# Mutating an antibody Fv against a Hydrogenibacillus cytosolic protein

The target is a cytosolic protein from Hydrogenibacillus, or possibly one domain of it.

Target sequence: MRRLETAADVRALLRRFGAIFYTGDPLGEIELMREELRELFQAGLIDRETLRAALEALRRREADLIADRDEER

Starting Fv, numbered sequentially along each chain: VH: EVQLLQSGAELVRPGALVKLSCKASGFTLKDHDIHWVKQRPEQGLEWFGWIMPKNGFAIYDPKFQGKASITADTSSNTAYLQLSSLTSEDTAVYYCAGDNKKLDAMNYWGQGTSVTVSS VL: DVLMTQTPLSLPVSLGDQASISCRSSQSLLLSDGSNDVEWYLQKPGQSPKLLIYKTSNRFSGVPDRFSGSGSGTDFTLKISRVEAEDLGVYYCFQFDPFSMTFGGGTKLEIK

Folding the sequences together gives this model.
Amino acid sequence: MRRLETAADVRALLRRFGAIFYTGDPLGEIELMREELRELFQAGLIDRETLRAALEALRRREADLIADRDEER
Amino acid sequence: EVQLLQSGAELVRPGALVKLSCKASGFTLKDHDIHWVKQRPEQGLEWFGWIMPKNGFAIYDPKFQGKASITADTSSNTAYLQLSSLTSEDTAVYYCAGDNKKLDAMNYWGQGTSVTVSS
Amino acid sequence: DVLMTQTPLSLPVSLGDQASISCRSSQSLLLSDGSNDVEWYLQKPGQSPKLLIYKTSNRFSGVPDRFSGSGSGTDFTLKISRVEAEDLGVYYCFQFDPFSMTFGGGTKLEIK
């Protein structure tokens, strides 16, 4: 999948660069993914457009996770 | 009518902290990326940071990590630069510049904020 | 880090002269699509910088056609075909490369 629309798309991208996430904490996992995206961008392995799309997908996933947690309370 | 309006000049002592603002007028901040550029007296331009206001994600030149903190508040249409542990090396004019993403270039600049660190 | 080296540091001219400013990078800036993301800025005395050229050769809106940019890889040039008084100031090249975002040291264009 070439387009970065979902957090799963971003995870697949990061796995191609060797990043592995084992956490059971979905919100914590998003922060780890953001840090890995920063490293890839600063290493020149992804461009600005790819970084922007990935961060947007993670933001949408984060908003969903927060909304689901608030409803369970 | 598109403007980046920066906060006023600062005169501060060494070791202090200062927070500079960069308010967008005539456009929505989250439609742009914001760069920060330093210019010491009678010297050249030095890029040191960049933020995507929509996501709050910032990138820094390594020389400025720990010195600079770049943030944005899209609800107030304002980007911020915080400088900490100030020394005489931080005396400079600080510019914010807008990158409208279509050009991938800094096509709009604030007027600059002068920061003077006096011992 | 990518180093951007501008030459000359000072460029005295007479009005109407052609001016040429060089910017050299320590590493190739050639992207996979064959483009180079190099920009040129002018800072007039007492003013903020203004964008002239982006992506090596594209003139920003309102920039006179006497300004032209060229280059590829490591060597980039800004030319002014006929210098006018309003062109005086300090010129900076800039590159926004994912590994490094760097200005050149500047070139002051001034009257002889």
């Amino acid at each position: 999948m070439r387009r970065l629309e979902t957090a799963a798309d971003v995870r697949a991208l990061l796995r191609r660069f060797g990043a592995i996430f084992y956490t059971g904490d979905p919100l914590g996992e998003i922060e780890l993914m953001r840090e890995e995206l920063r490293e890839l961008f600063q290493a020149g392995l992804i461009d600005r457009e790819t970084l922007r799309a990935a961060l947007e997908a993670l933001r949408r996933r984060e908003a969903d996770l927060i909304a689901d947690r608030d409803e369970e309370r | 009518e598109v403007q980046l309006l920066q906060s006023g000049a600062e005169l501060v002592r060494p070791g202090a902290l200062v927070k500079l603002s960069c308010k967008a007028s005539g456009f929505t901040l989250k439609d742009h990326d914001i760069h920060w550029v330093k210019q010491r007296p009678e010297q050249g331009l030095e890029w040191f940071g960049w933020i995507m206001p929509k996501n709050g994600f910032a990138i820094y030149d390594p020389k400025f990590q720990g010195k600079a903190s770049i943030t944005a508040d899209t609800s107030s249409n304002t980007a911020y630069l915080q400088l900490s542990s100030l020394t005489s090396e931080d005396t400079a004019v600080y510019y914010c510049a807008g990158d409208n993403k279509k050009l991938d270039a800094m096509n709009y600049w604030g007027q600059g904020t002068s920061v003077t660190v006096s011992s | 880090d990518v180093l951007m080296t501008q030459t000359p540091l000072s460029l005295p001219v007479s009005l109407g002269d052609q001016a040429s400013i060089s910017c050299r990078s320590s590493q190739s800036l050639l992207l996979s699509d064959g483009s180079n993301d190099v920009e040129w800025y002018l800072q007039k005395p007492g003013q903020s910088p203004k964008l002239l050229i982006y992506k090596t050769s594209n003139r920003f809106s309102g920039v006179p056609d006497r300004f032209s940019g060229s280059g590829s890889g490591t060597d980039f040039t800004l030319k002014i075909s006929r210098v006018e008084a309003e062109d005086l100031g300090v010129y900076y090249c800039f590159q926004f490369d994912p590994f490094s975002m760097t200005f050149g040291g500047g070139t002051k264009l001034e009257i002889k």

All structures and binding effects here are computed, and only experiments could confirm them.

## 1. Heavy p.Asp33Asn and p.Asn55Ile, light p.Phe96Gly

In the starting design, heavy Asp33 forms a salt bridge with target Arg52, heavy Asn55 rests on target Leu55, and light Phe96 lies against target Phe41 and Arg48. The predicted verdict on replacing all three is reduced binding.

The candidate has no reliable pose. Losing a charge pair or an aromatic ring could be responsible, but the effects cannot be separated here.

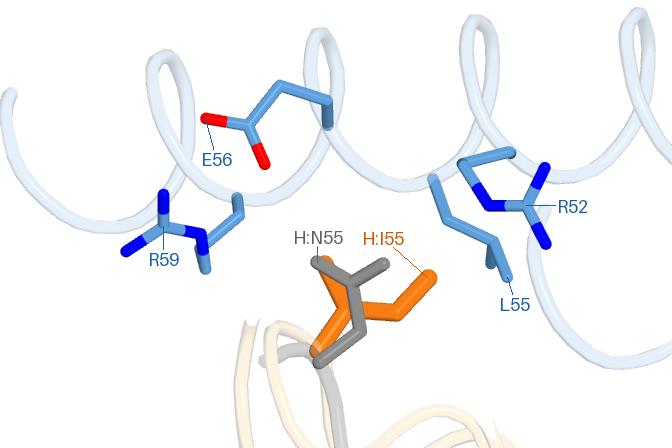
Heavy p.Asn55Ile overlaid on the earlier pose, with the old side chain gray, the new one orange, and target Arg52, Leu55, Glu56 and Arg59 blue. Here and below, any dashes link polar atoms that lie close in one sampled model; the text follows the consensus of the predictions, so the two can differ.

## 2. Light p.Asp37Tyr

Light Asp37, in CDR-L1, has no consistent target contact in the starting design. For tyrosine here, the model reports impaired binding.

The complex is too uncertain to read, and the contacts do not explain the loss.

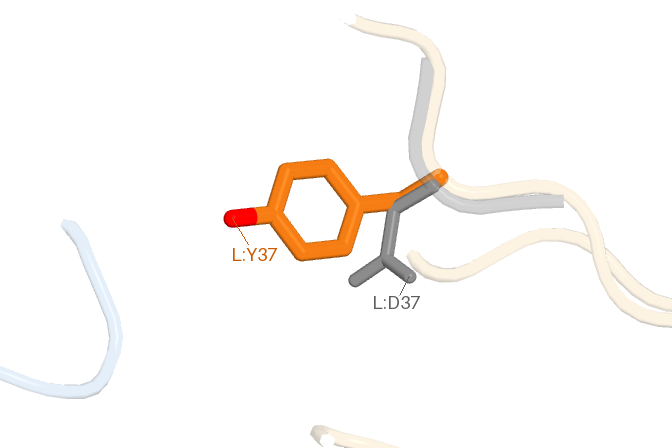
Light p.Asp37Tyr overlaid on the earlier pose, with no target residue near enough to draw.

## 3. Heavy p.Asp33Ala

This CDR-H1 mutation removes the carboxylate that pairs with target Arg52. With alanine in its place, affinity will probably decrease.

No dependable pose emerges, but the isolated change suggests that the salt bridge matters.

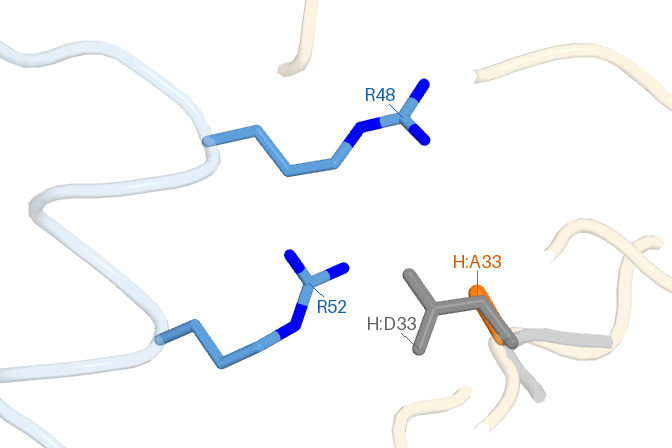
Heavy p.Asp33Ala overlaid on the earlier pose, beside target Arg48 and Arg52.

## 4. Light p.Phe99His

Light Phe99, in CDR-L3, leans on Gly44 in a target loop. The predicted affinity with histidine exceeds that of the starting design, making this candidate the current lead.

Light His99 makes no lasting target contact. Elsewhere, heavy Asp99 and Asp104 gain salt bridges to target Arg52, and heavy Lys101 no longer holds its positive charge near that arginine. The benefit may therefore be indirect, through a shift that pairs charges better.

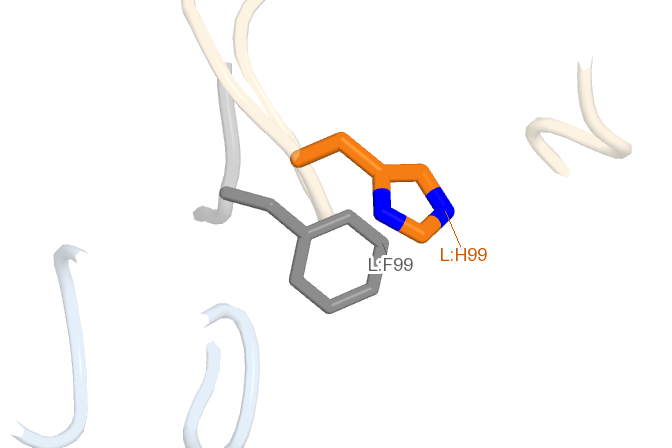
Light p.Phe99His, with the old binder overlaid on the new pose and no target residue near enough to draw.

## 5. Heavy p.Asp33Tyr

Heavy Asp33, the partner of target Arg52, now becomes a large, neutral aromatic residue. The computed verdict is greatly reduced binding.

The antibody cannot be placed with confidence. Asparagine, alanine and tyrosine all remove the negative charge, the likeliest shared problem, and tyrosine's bulk may add to it.

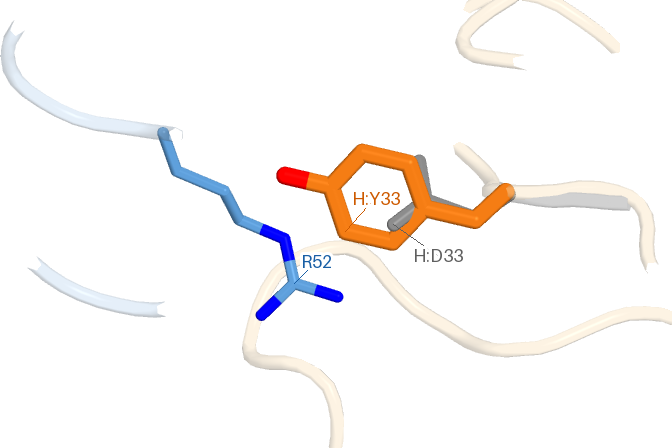
Heavy p.Asp33Tyr overlaid on the earlier pose, beside target Arg52.

## 6. Heavy p.Asn55Ile, p.Ala58Thr and p.Lys101Ser

In CDR-H2, heavy Asn55 grazes target Leu55 and Arg59, while heavy Ala58 makes a backbone hydrogen bond to target Arg38. In CDR-H3, heavy Lys101 just reaches target Arg52. The model's output for the trio is improved binding, and all three mutations join the current lead.

Heavy Ile55 settles against target Leu55 and Glu56. Heavy Thr58 keeps the backbone bond, and heavy Ser101 only brushes target Arg52, which loses its bridge to heavy Asp99. Better nonpolar packing and less positive charge near an arginine could both help, but no single mutation can take the credit.

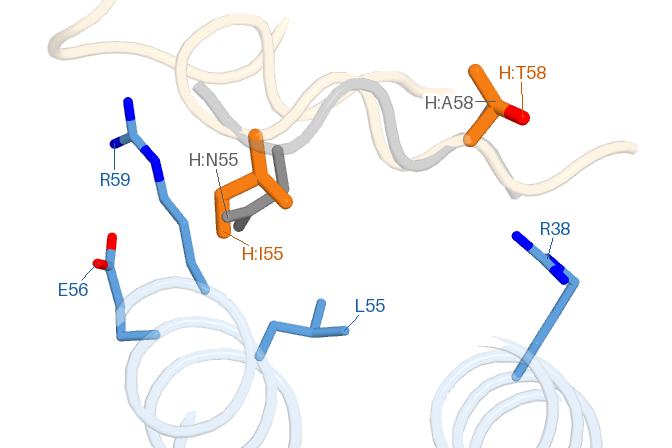
Heavy p.Asn55Ile and p.Ala58Thr with target Arg38, Leu55, Glu56 and Arg59.

## 7. Heavy p.Asp104Tyr

Heavy Asp104, in CDR-H3, lies against target Arg48 and forms salt bridges with it and target Arg52. With tyrosine here, affinity will probably stay about the same, so the current lead stands.

Heavy Tyr104 still presses on target Arg48 and makes a backbone hydrogen bond to it. Light Asp37 picks up a salt bridge to that arginine, perhaps offsetting those lost.

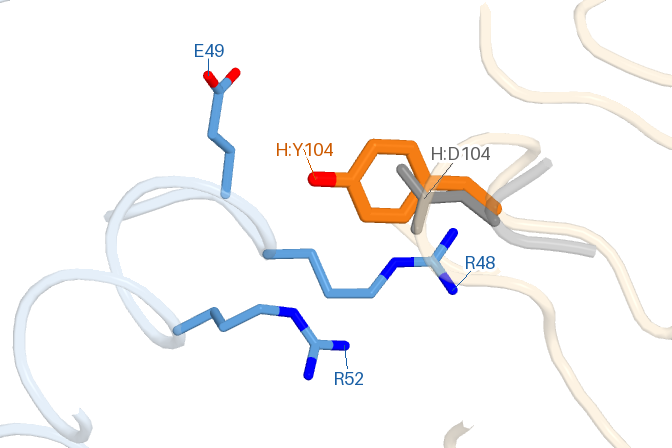
Heavy p.Asp104Tyr with target Arg48, Glu49 and Arg52.

## 8. Heavy p.Lys54Pro and p.Ser101Met, light p.Phe96Pro

Heavy Lys54 pairs with target Glu56 and touches the like-charged target Arg59. Heavy Ser101 skims target Arg52, and light Phe96 contacts target Phe41 and Arg48. This candidate's predicted affinity trails that of the current lead.

Heavy Pro54 loses the salt bridge, and light Pro96 loses steady contact with the target. New packing apparently fails to compensate: heavy Met101 meets target Arg52, while light Pro98 and His99 meet target Phe41 and Gln42, respectively. Either proline might also strain its loop, though neither is tested alone.

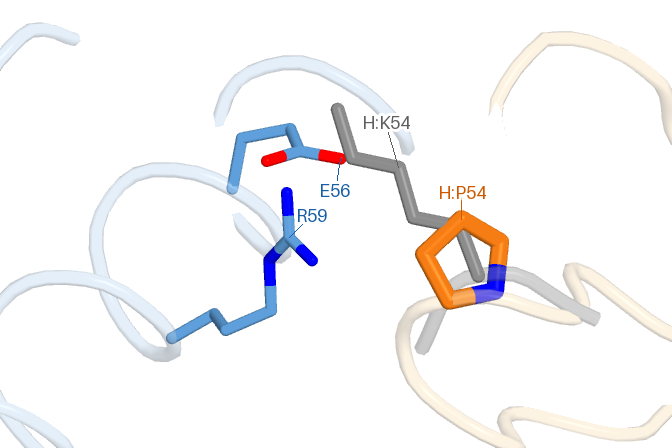
Heavy p.Lys54Pro with target Glu56 and Arg59.

## 9. Heavy p.Ile55Tyr

Heavy Ile55 sits against Leu55 and Glu56 on a target helix. The predicted verdict on tyrosine is improved binding, and the candidate becomes the current lead.

Heavy Tyr55 keeps those contacts, extends to target Arg59 and hydrogen-bonds to target Glu56. A broad ring with a polar tip seems well suited to a patch that mixes nonpolar and charged side chains.

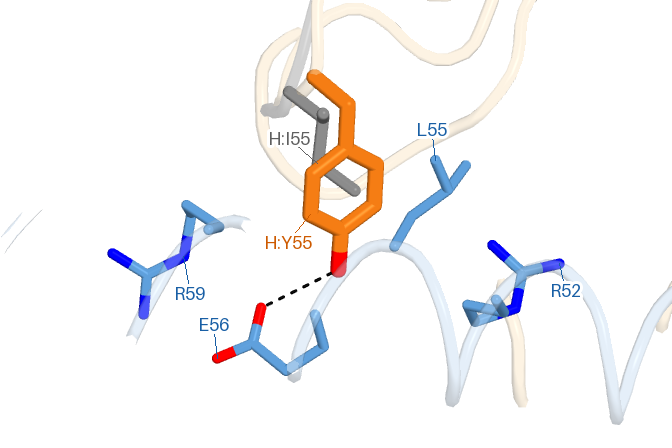
Heavy p.Ile55Tyr with target Arg52, Leu55, Glu56 and Arg59.

## 10. Heavy p.Met52Tyr

Heavy Met52, in CDR-H2, rests on target Arg52. For tyrosine here, the model reports severely impaired binding.

The ring touches target Leu51, Arg52 and Leu55 and hydrogen-bonds to the arginine, so the contacts alone do not explain the drop. Flexible methionine may fit where a rigid ring is awkward.

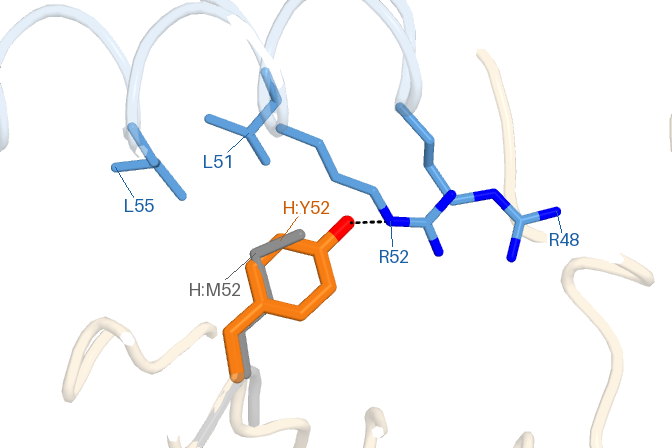
Heavy p.Met52Tyr with target Arg48, Leu51, Arg52 and Leu55.

## 11. Heavy p.Met52Tyr and p.Tyr55Ile, light p.Ser32Thr

Heavy Met52 contacts target Arg52, heavy Tyr55 spans target Leu55, Glu56 and Arg59, and light Ser32 has no regular target partner. With all three mutated, affinity will probably fall sharply.

Heavy Tyr52 now hydrogen-bonds to target Glu56, and heavy Ile55 makes a backbone bond to target Arg59. Light Thr32 stays unengaged, while heavy Trp50 parts from target Phe41. Heavy p.Met52Tyr is the main suspect, since it produces a large predicted loss alone.

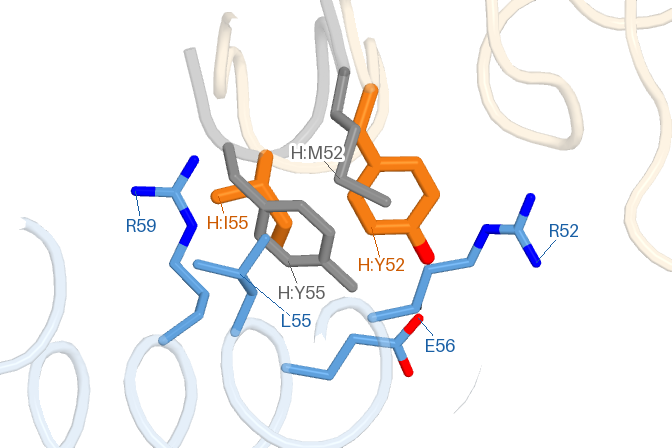
Heavy p.Tyr55Ile and p.Met52Tyr with target Arg52, Leu55, Glu56 and Arg59.

## 12. Light p.Asp97Leu

Light Asp97, in CDR-L3, lies against target Arg48 in a salt bridge. The computed affinity with leucine roughly equals that of the current lead, which is kept.

Light Leu97 makes no persistent contact. The lost bridge may be dispensable because other acidic binder residues surround that arginine.

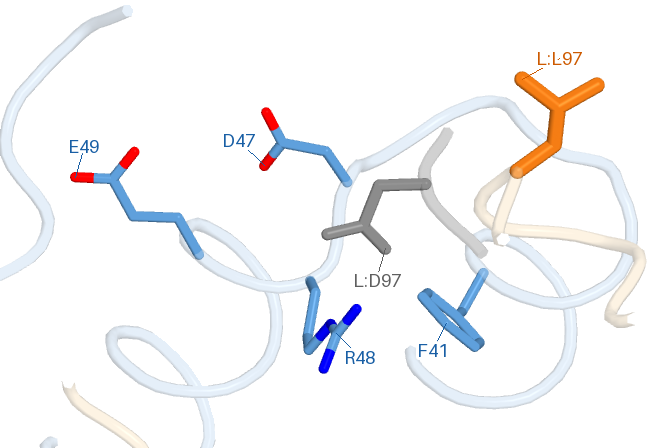
Light p.Asp97Leu with target Phe41, Asp47, Arg48 and Glu49.

## 13. Light p.Asp33Ser

Light Asp33, in CDR-L1, has no stable hold on the target. The predicted verdict on serine is essentially unchanged binding, and the mutation is not retained.

Serine is equally unengaged, which probably explains why the charge matters little.

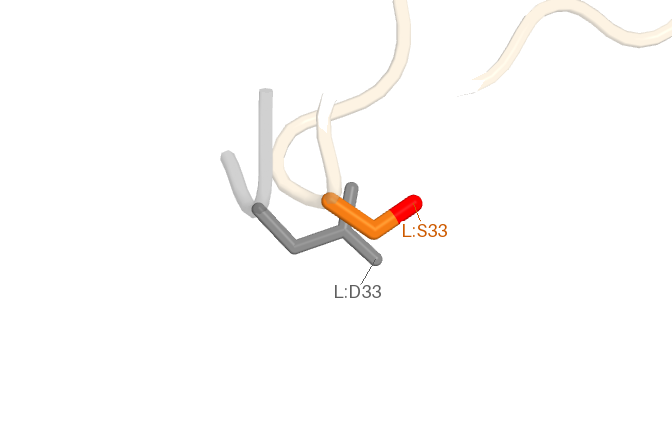
Light p.Asp33Ser, with no target residue near enough to draw.

## 14. Light p.Pro98Leu

Light Pro98, in CDR-L3, brushes target Phe41, Gly44, Ile46 and Asp47. The model's output for leucine is largely unaltered binding, so proline stays.

Light Leu98 only grazes target Phe41 and Gly44, while light His99 gains contact with target Ala43. These peripheral changes appear to count for little.

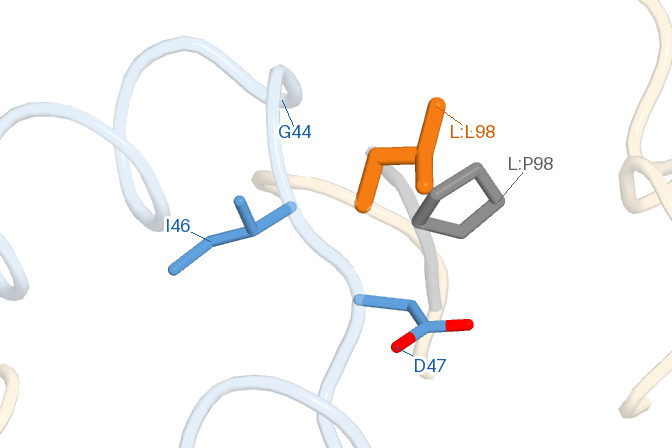
Light p.Pro98Leu with target Gly44, Ile46 and Asp47.

## 15. Light p.Phe96Tyr

Light Phe96, in CDR-L3, sets its ring against target Phe41 and Arg48. With a hydroxyl added, affinity will probably stay put, and the current lead remains.

Light Tyr96 contacts and hydrogen-bonds to target Arg48 but leaves target Phe41, and heavy Trp50 loses touch with target Leu51. The polar gain and packing losses may cancel.

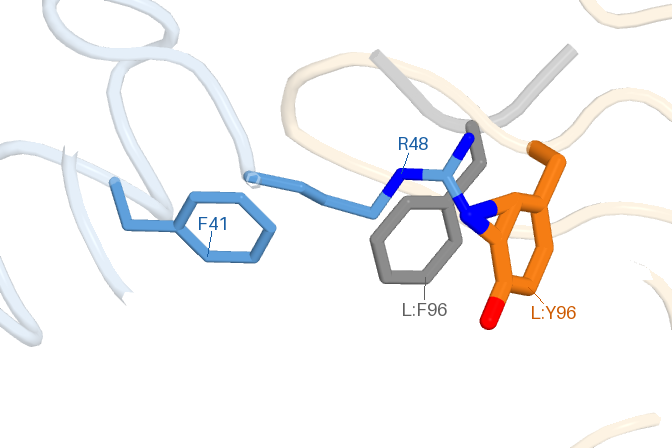
Light p.Phe96Tyr with target Phe41 and Arg48.

## What the predictions favor

The best design is candidate 9, carrying heavy p.Asn55Tyr, p.Ala58Thr and p.Lys101Ser with light p.Phe99His. Its predicted binding is far better than the starting design's, and its interface is modelled with moderate confidence.

Final Fv: VH: EVQLLQSGAELVRPGALVKLSCKASGFTLKDHDIHWVKQRPEQGLEWFGWIMPKYGFTIYDPKFQGKASITADTSSNTAYLQLSSLTSEDTAVYYCAGDNSKLDAMNYWGQGTSVTVSS VL: DVLMTQTPLSLPVSLGDQASISCRSSQSLLLSDGSNDVEWYLQKPGQSPKLLIYKTSNRFSGVPDRFSGSGSGTDFTLKISRVEAEDLGVYYCFQFDPHSMTFGGGTKLEIK

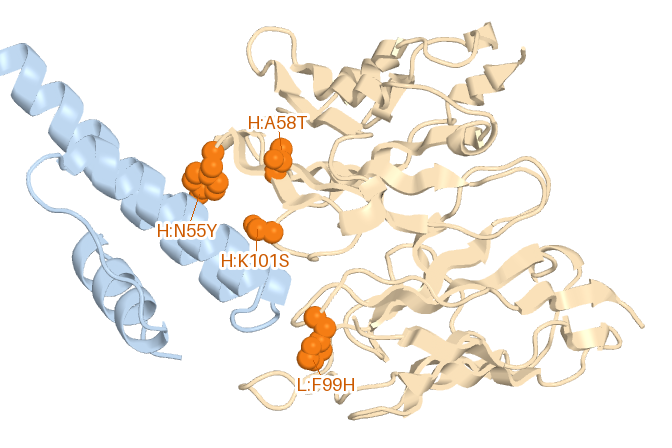
The final complex, with the target pale blue, the binder pale orange and side chains that differ from the start as orange spheres.

The predictions favor acidic side chains around the target's helical Arg48 and Arg52. Heavy Asp33 and Asp104 pair with target Arg52, while heavy Asp99 and light Asp37 and Asp97 pair with target Arg48. Heavy Asp33 looks especially worth keeping, whereas heavy Asp104 and light Asp97 each tolerate the replacement tried.

They also favor aromatic and nonpolar cover for target Phe41, Leu51 and Leu55, supplied by heavy Trp50, Phe57 and Ile59 and light Phe96, where tyrosine also serves. Tyrosine is the best residue tried at heavy position 55, joining heavy Lys54 at target Glu56. Heavy position 58 holds target Arg38 through its backbone.

The changes to avoid are neutralizing heavy Asp33, placing tyrosine at heavy position 52 or light position 37 and, less certainly, removing the ring at light position 96 or putting proline at heavy position 54.